User: The target is FlgB, a rod protein of the bacterial flagellar basal body. Its site is a mostly helical surface, and the binder is a 63-residue minibinder with two helices.

Target sequence: MSLFYGNGVALTEKTLDLLWGRQNLTVNNIANVDTPNYKSKYLTFENELLHRISTAEQGGRKKVAIGNAIQSQRARIHSTKNESSRLDGNNVDMDQEQVELVKTTYAYQYMVNSVNNDLRRLMAAAKSF

Starting binder: SREAVERVKELARFVKAGVEEVLANFERALARRPRSEFIRRHLAESIANMRRQIAEKEEIIAQ

Co-folded model of the target and the binder:
Amino acid sequence: MSLFYGNGVALTEKTLDLLWGRQNLTVNNIANVDTPNYKSKYLTFENELLHRISTAEQGGRKKVAIGNAIQSQRARIHSTKNESSRLDGNNVDMDQEQVELVKTTYAYQYMVNSVNNDLRRLMAAAKSF
Amino acid sequence: SREAVERVKELARFVKAGVEEVLANFERALARRPRSEFIRRHLAESIANMRRQIAEKEEIIAQ
Repeated sequence: MSLFYGNGVALTEKTLDLLWGRQNLTVNNIANVDTPNYKSKYLTFENELLHRISTAEQGGRKKVAIGNAIQSQRARIHSTKNESSRLDGNNVDMDQEQVELVKTTYAYQYMVNSVNNDLRRLMAAAKSF
Repeated sequence: SREAVERVKELARFVKAGVEEVLANFERALARRPRSEFIRRHLAESIANMRRQIAEKEEIIAQ
């Protein structure tokens, strides 16, 4: 059963959930640098979500269609296919993981800060009436 | 309205719970003592930031 409270809130919640998932995968890759046979993983969602919303805007009943597109969006988790010369079968590349960690941390922290501003504005408005 | 306040608190609780999950994962990763100084520093700074974010959400929830 889907709950539709307003597309702005739903989009915020979905995006945070996906960014939290992405951040956790990167940290898990780093934490498993010494785990035999571990293959690093990554998460995608932005292009698919943007496409779903754009498609929903083309049809009638835009508010409902956009809400459905947001609610249906799932994380796409991929294992890397890179082979490693490591004897333990692990393919984690710490240099690449460090770059990815900085990128995902920046994106995540930016989103959380933006949400904080939104929460403060919403609370002020909610108390005004 | 009281209803609008409760909806904002619900969102703040959602965000707090998400940050808490990431925080726990970062704390576990730091406890494994990664060899990279860059990674250790980044994890420690991120943990401090997430603790601040949790406290901010708690302030909103308490209103």

How is each design judged?

Expert: Each is compared with the parent sequence, the best binder so far. Every structure and effect comes from a computed model of the interface, not from measurement.

User: In the binder, Arg7 on helix 1 has no stable target contact, and Ser36 in the connecting loop hydrogen-bonds to target Gln98. Good or bad for binding: R7E with S36D?

Expert: Good, by prediction, and both carry forward. Glu7 hydrogen-bonds to target Ser2 and the Leu3 backbone, while Asp36 only grazes Gln98. A carboxylate may suit the exposed backbone at FlgB's N-terminus, though neither mutation is tested alone.

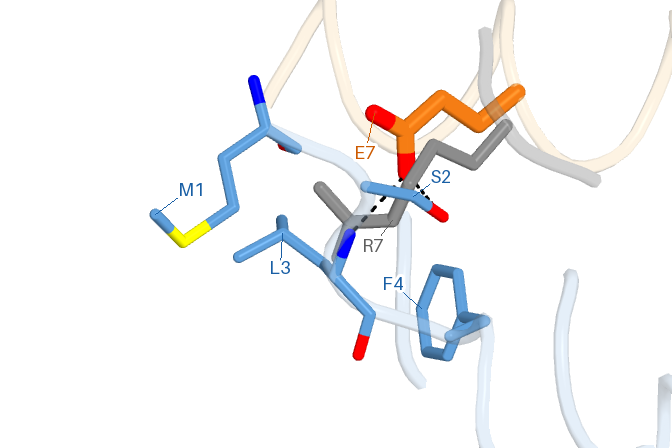
R7E beside target Met1, Ser2, Leu3 and Phe4, with the old side chain gray, the new one orange and target residues blue. Throughout, dashed lines are the polar contacts of just the one model drawn; the discussion ignores those that don't recur across predictions.

User: Binder Val5 rests against target Met123, Ala126 and Lys127, and Ser46 on helix 2 brushes target Thr105 and Gln109. Does V5I with S46A leave affinity intact?

Expert: No, predicted affinity drops, so the parent sequence stays. Ile5 keeps the same partners and Ala46 still brushes Gln109, so the contacts offer no clear explanation.

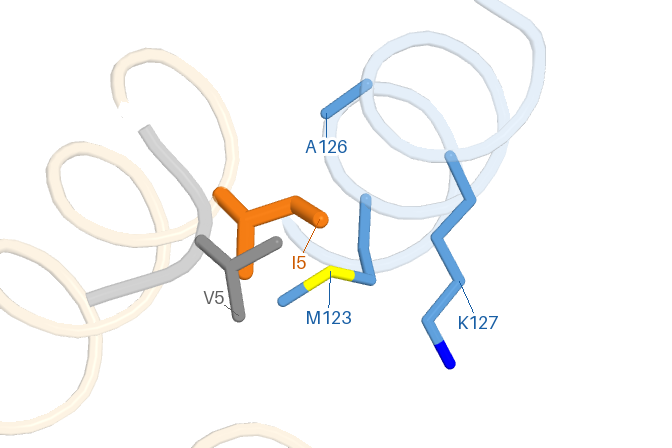
V5I beside target Met123, Ala126 and Lys127.

User: Gly18, on binder helix 1, scarcely reaches target Trp20 and Tyr108. Would G18N be preferred over the parent sequence?

Expert: Yes, it is predicted to bind better, and it is kept. Asn18 lies against target Leu16 and hydrogen-bonds to Asp17 and Tyr108. Its amide probably bridges two target helices where glycine has no side chain to offer.

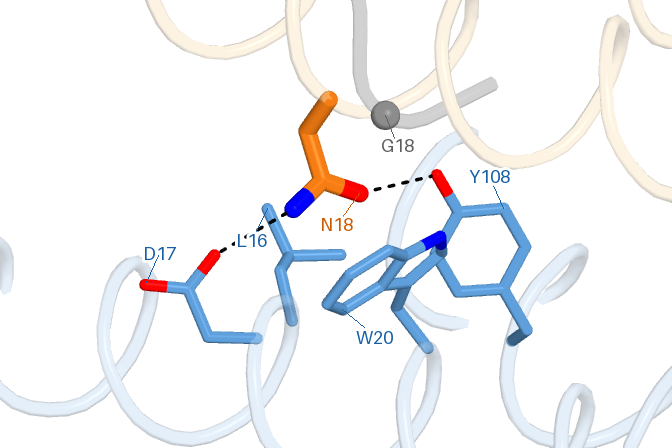
G18N among target Leu16, Asp17, Trp20 and Tyr108.

User: Binder Glu56 hydrogen-bonds to target Asn116, and the terminal Gln63 touches target Met123 and hydrogen-bonds to Lys127. Is the design with E56Q and Q63I predicted to bind more strongly?

Expert: No, it appears comparable and is set aside. Gln56 and Ile63 still touch Asn116 and Met123, respectively, but both hydrogen bonds go. A new salt bridge from binder Glu59 to target Arg120 may compensate.

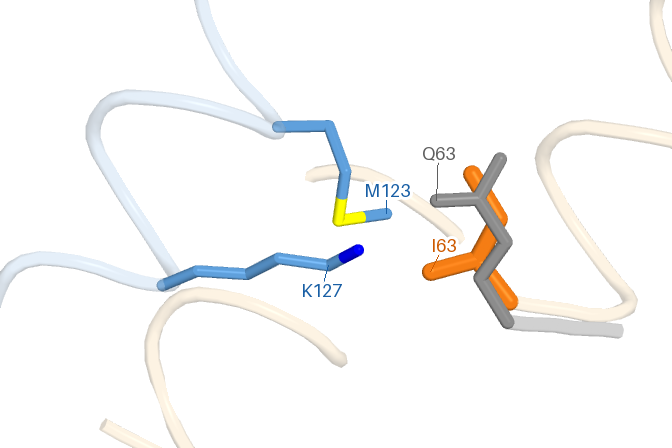
Q63I beside target Met123 and Lys127.

User: Binder Glu7 now hydrogen-bonds to the backbone of target Leu3 and Phe4, and Phe14 on helix 1 leans on target Glu13. Is E7L with F14K harmful or helpful?

Expert: Neither, the model suggests, so the parent sequence stands. Leu7 touches Phe4, and Lys14 forms a salt bridge with Glu13, perhaps offsetting the lost hydrogen bonds.

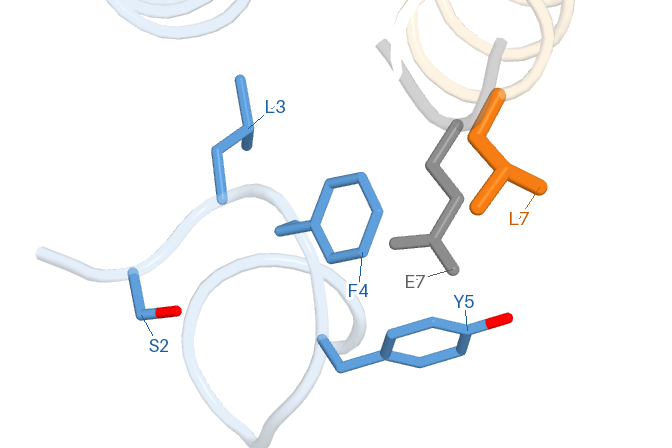
E7L beside target Ser2, Leu3, Phe4 and Tyr5.

User: Binder Ala4 sits against target Phe4 and Ala126, and binder Phe14 against target Glu13. Is A4M with F14N an upgrade?

Expert: No, it is a predicted sideways move and is not kept. Met4 meets target Ala126 and Phe129, while Asn14 hardly reaches Glu13. Small gains and losses may cancel.

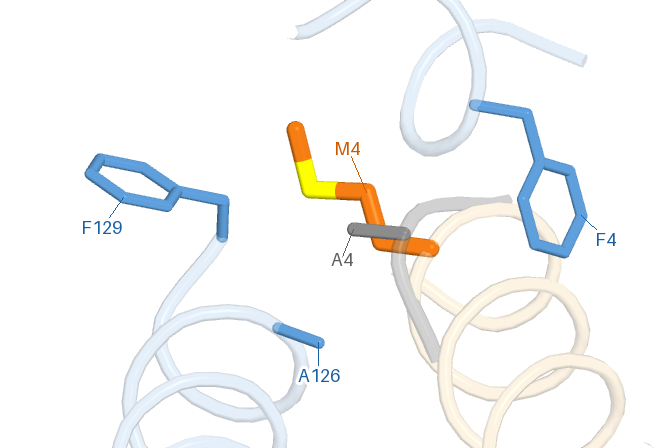
A4M among target Phe4, Ala126 and Phe129.

User: That leaves binder Phe14 on target Glu13. Good or bad for binding: F14Y?

Expert: Neither good nor bad in the prediction, so phenylalanine stays. Tyr14 keeps that contact and adds a hydrogen bond to target Asp17, which may only repay the cost of displacing water.

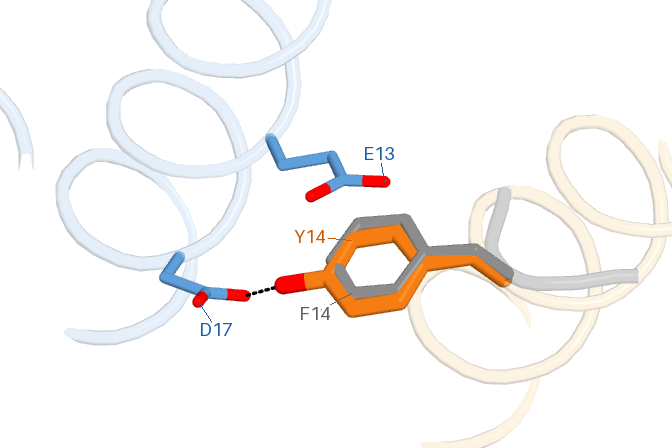
F14Y beside target Glu13 and Asp17.

User: Glu10, on binder helix 1, makes no lasting contact with FlgB. Does E10L leave affinity intact?

Expert: No, computed affinity drops, and the mutation is discarded. Leu10 finds no partner either, while distant contacts with target Ile30, Gln98 and Thr105 are lost. The effect may be indirect, through how the binder sits.

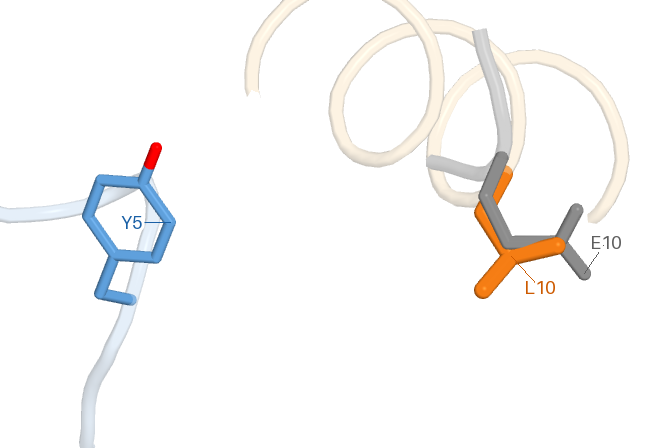
E10L shown with target Tyr5.

User: Binder Val8 nestles among target Phe4, Leu122 and Met123, and binder Asp36 currently hydrogen-bonds to target Gln98. Would V8R with D36N be preferred?

Expert: No, the parent sequence is expected to bind far better, and it stays. The model cannot place this design reliably. Forcing a long, charged arginine into a hydrophobic patch is a plausible cause, but D36N may contribute.

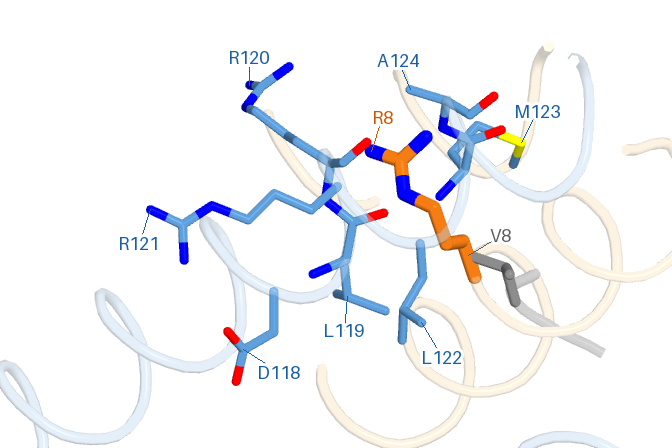
V8R overlaid on the parent sequence's pose, near target Leu119, Leu122 and Met123.

User: Binder Asn18 links target Leu16, Asp17 and Tyr108, while Phe38 on helix 2 covers target Gln98 and Val102. Is N18G with F38L predicted to bind more strongly?

Expert: No, it appears to bind more weakly and is dropped. Gly18 only skims Tyr108, and Leu38 has no consistent partner. This fits the earlier benefit of Asn18, although losing the ring may also matter.

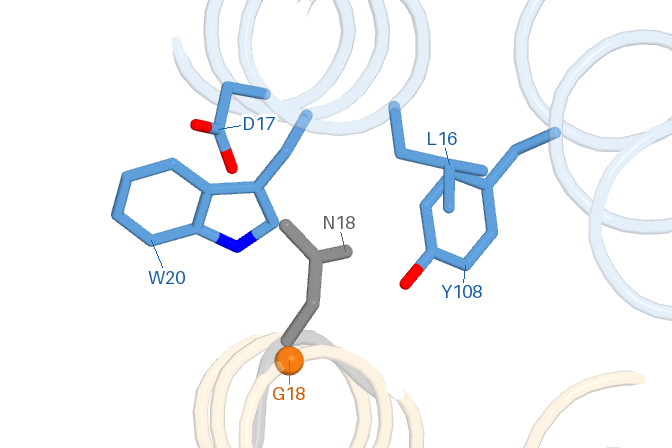
N18G among target Leu16, Asp17, Trp20 and Tyr108.

User: On binder helix 1, Val22 contacts target Trp20 and Tyr108, and Ala29 just reaches target Val27. Is V22I with A29L harmful or helpful?

Expert: Neither, as modelled, so the parent sequence is unchanged. Ile22 adds target Gln23, and Leu29 rests on target Val27 and Ile30. Binder Glu7 and Asn18 each lose a hydrogen bond, possibly cancelling the extra packing.

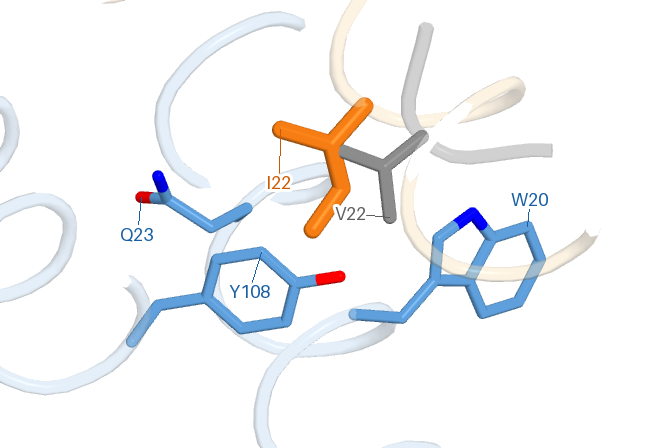
V22I beside target Trp20, Gln23 and Tyr108.

User: Binder Lys9 grazes target Met123, and Ile39 on helix 2 contacts target Ile30 and Gln98. Is K9V with I39L an upgrade?

Expert: No, it is a predicted downgrade and is not adopted. Val9 still grazes Met123, Leu39 retains only Ile30, and binder Glu7 loses some of its hold on the target's N-terminus. The fit may loosen, but neither mutation can be singled out.

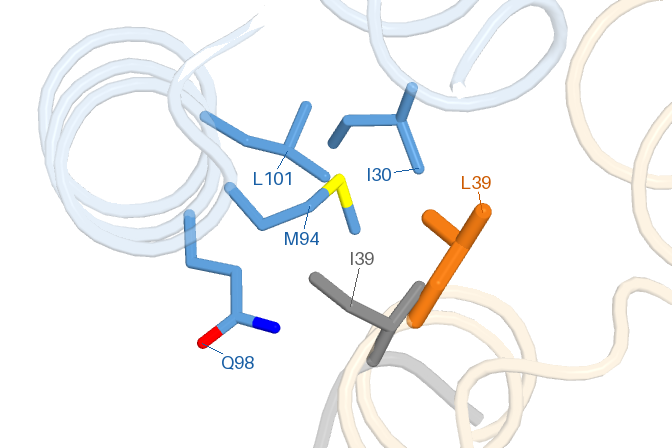
I39L among target Ile30, Met94, Gln98 and Leu101.

User: So binder Ile39 still lies against target Ile30 and Gln98. Good or bad for binding: I39M?

Expert: Good, according to the model, and it joins the parent sequence. Met39 keeps only Gln98, and binder Phe38 and His42 also lose contacts, so the contacts do not explain the gain. A flexible, unbranched side chain might simply fit more easily.

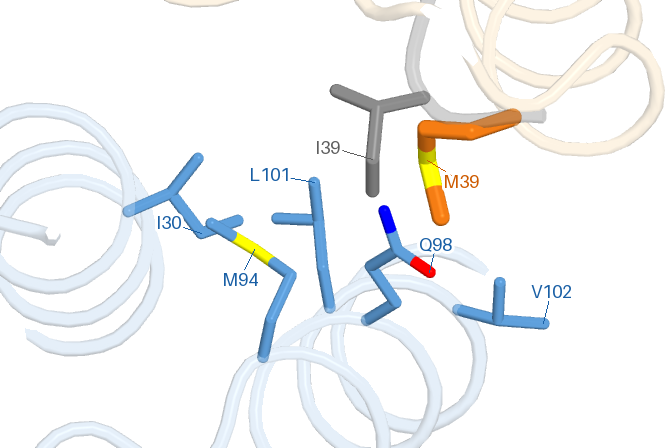
I39M among target Ile30, Met94, Gln98, Leu101 and Val102.

User: Binder Glu21 lies against target Trp20, and binder Phe38 against target Val102. Does E21V with F38Y leave affinity intact?

Expert: No, modelled affinity drops, and neither is kept. Val21 still meets Trp20, but Tyr38 only brushes target Val102 and Tyr106. The added hydroxyl may displace the ring, or valine may destabilize helix 1.

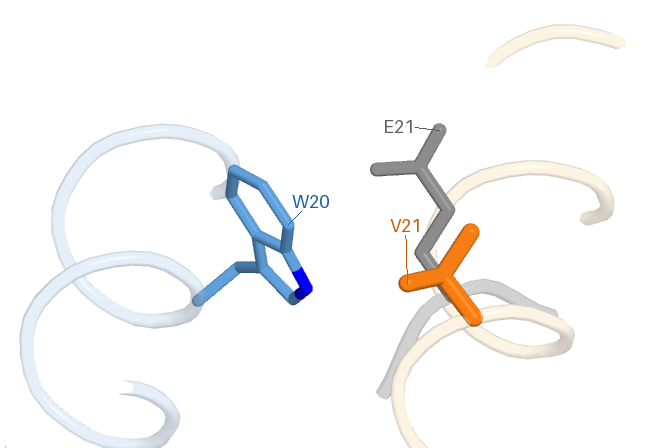
E21V beside target Trp20.

User: Binder Gln63 touches target Met123 and hydrogen-bonds to Lys127. Would Q63R be preferred for engaging FlgB?

Expert: No, the parent sequence is predicted to bind far better and is retained. Arg63 has a backbone hydrogen bond to Lys127 but brings its positive charge close to target Arg120. Repulsion is the likely cause, consistent with uncharged isoleucine being tolerated here alongside E56Q.

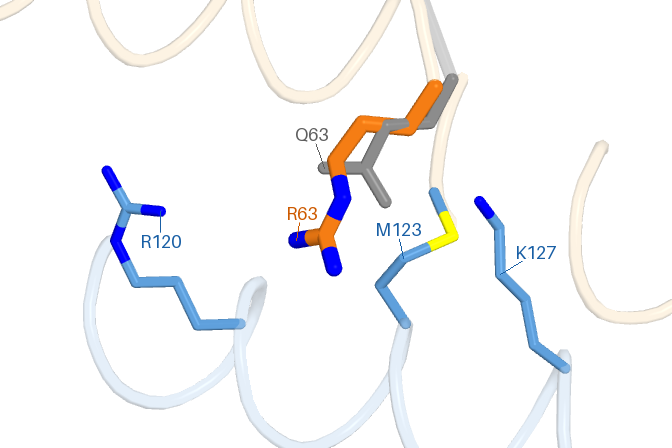
Q63R near target Arg120, Met123 and Lys127.

User: Binder Phe14 now touches target Glu13 and Leu16, while Gln53 on helix 2 touches target Val112 and hydrogen-bonds to Asn113. Is F14W with Q53Y predicted to bind more strongly?

Expert: Yes, the prediction is stronger binding, and both carry forward. Trp14 spans target Glu13, Leu16 and Asp17, and Tyr53 covers target Gln109, Val112 and Asn113. The broad rings probably bury more surface, though their separate contributions are unknown.

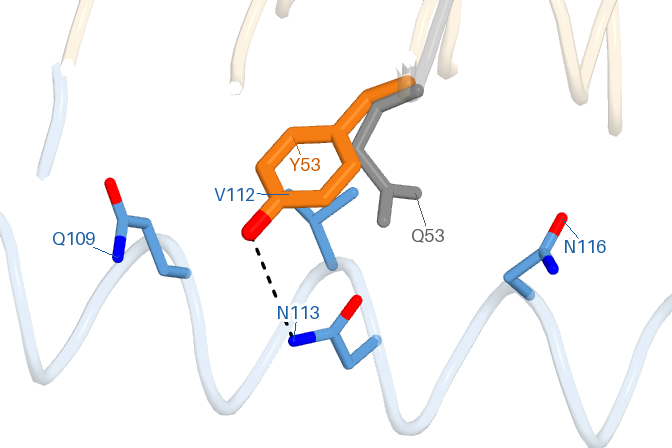
Q53Y beside target Gln109, Val112, Asn113 and Asn116.

User: On binder helix 1, Ala12 lightly touches target Leu119, and Val19 sits against target Tyr108 and Val112, its backbone hydrogen-bonded to Tyr108. Is A12F with V19I harmful or helpful?

Expert: Very harmful, by prediction, so both are dropped. No dependable bound arrangement emerges, leaving no contacts to interpret. Both mutations add bulk, and either might crowd the interface.

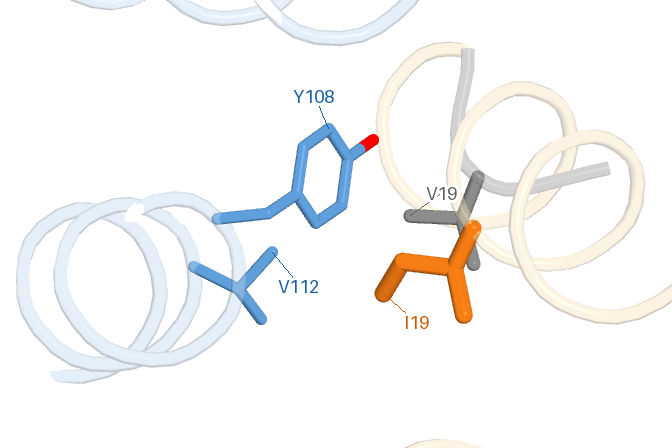
V19I shown with target Tyr108 and Val112.

User: Which design comes out best overall?

Expert: The one carrying R7E, F14W, G18N, S36D, I39M and Q53Y. It is predicted to bind far better than the starting binder, with a confidently modelled interface.

Final binder: SREAVEEVKELARWVKANVEEVLANFERALARRPRDEFMRRHLAESIANMRRYIAEKEEIIAQ

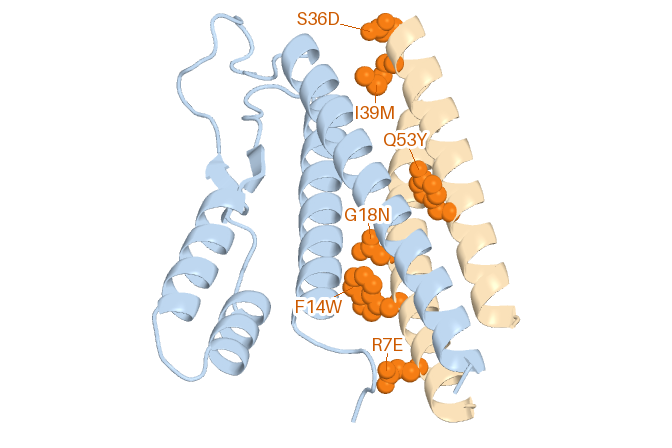
The final complex, with the target pale blue, the binder pale orange and side chains that differ from the start as orange spheres.

User: What does this target want from a binder?

Expert: The predictions favor compact hydrophobic side chains, binder Val5, Val8 and Val19, along the target helix running from Tyr108 to Lys127. They also favor well-placed polar groups: Asn18, helpful by itself, bridges target Asp17 and Tyr108, while Glu7, introduced with Asp36, engages the target's N-terminal backbone.

Large aromatics at binder positions 14 and 53 are favored as a pair. So is methionine at 39 on its own, beside target Gln98, with phenylalanine retained at 38 against target Val102.

They argue against positive charge at binder position 63, near target Arg120, and against leucine in place of Glu10. Arginine at 8 and extra bulk at 12 and 19 also look risky, though that evidence comes from paired mutations. An added hydrogen bond or contact does not by itself ensure stronger predicted binding.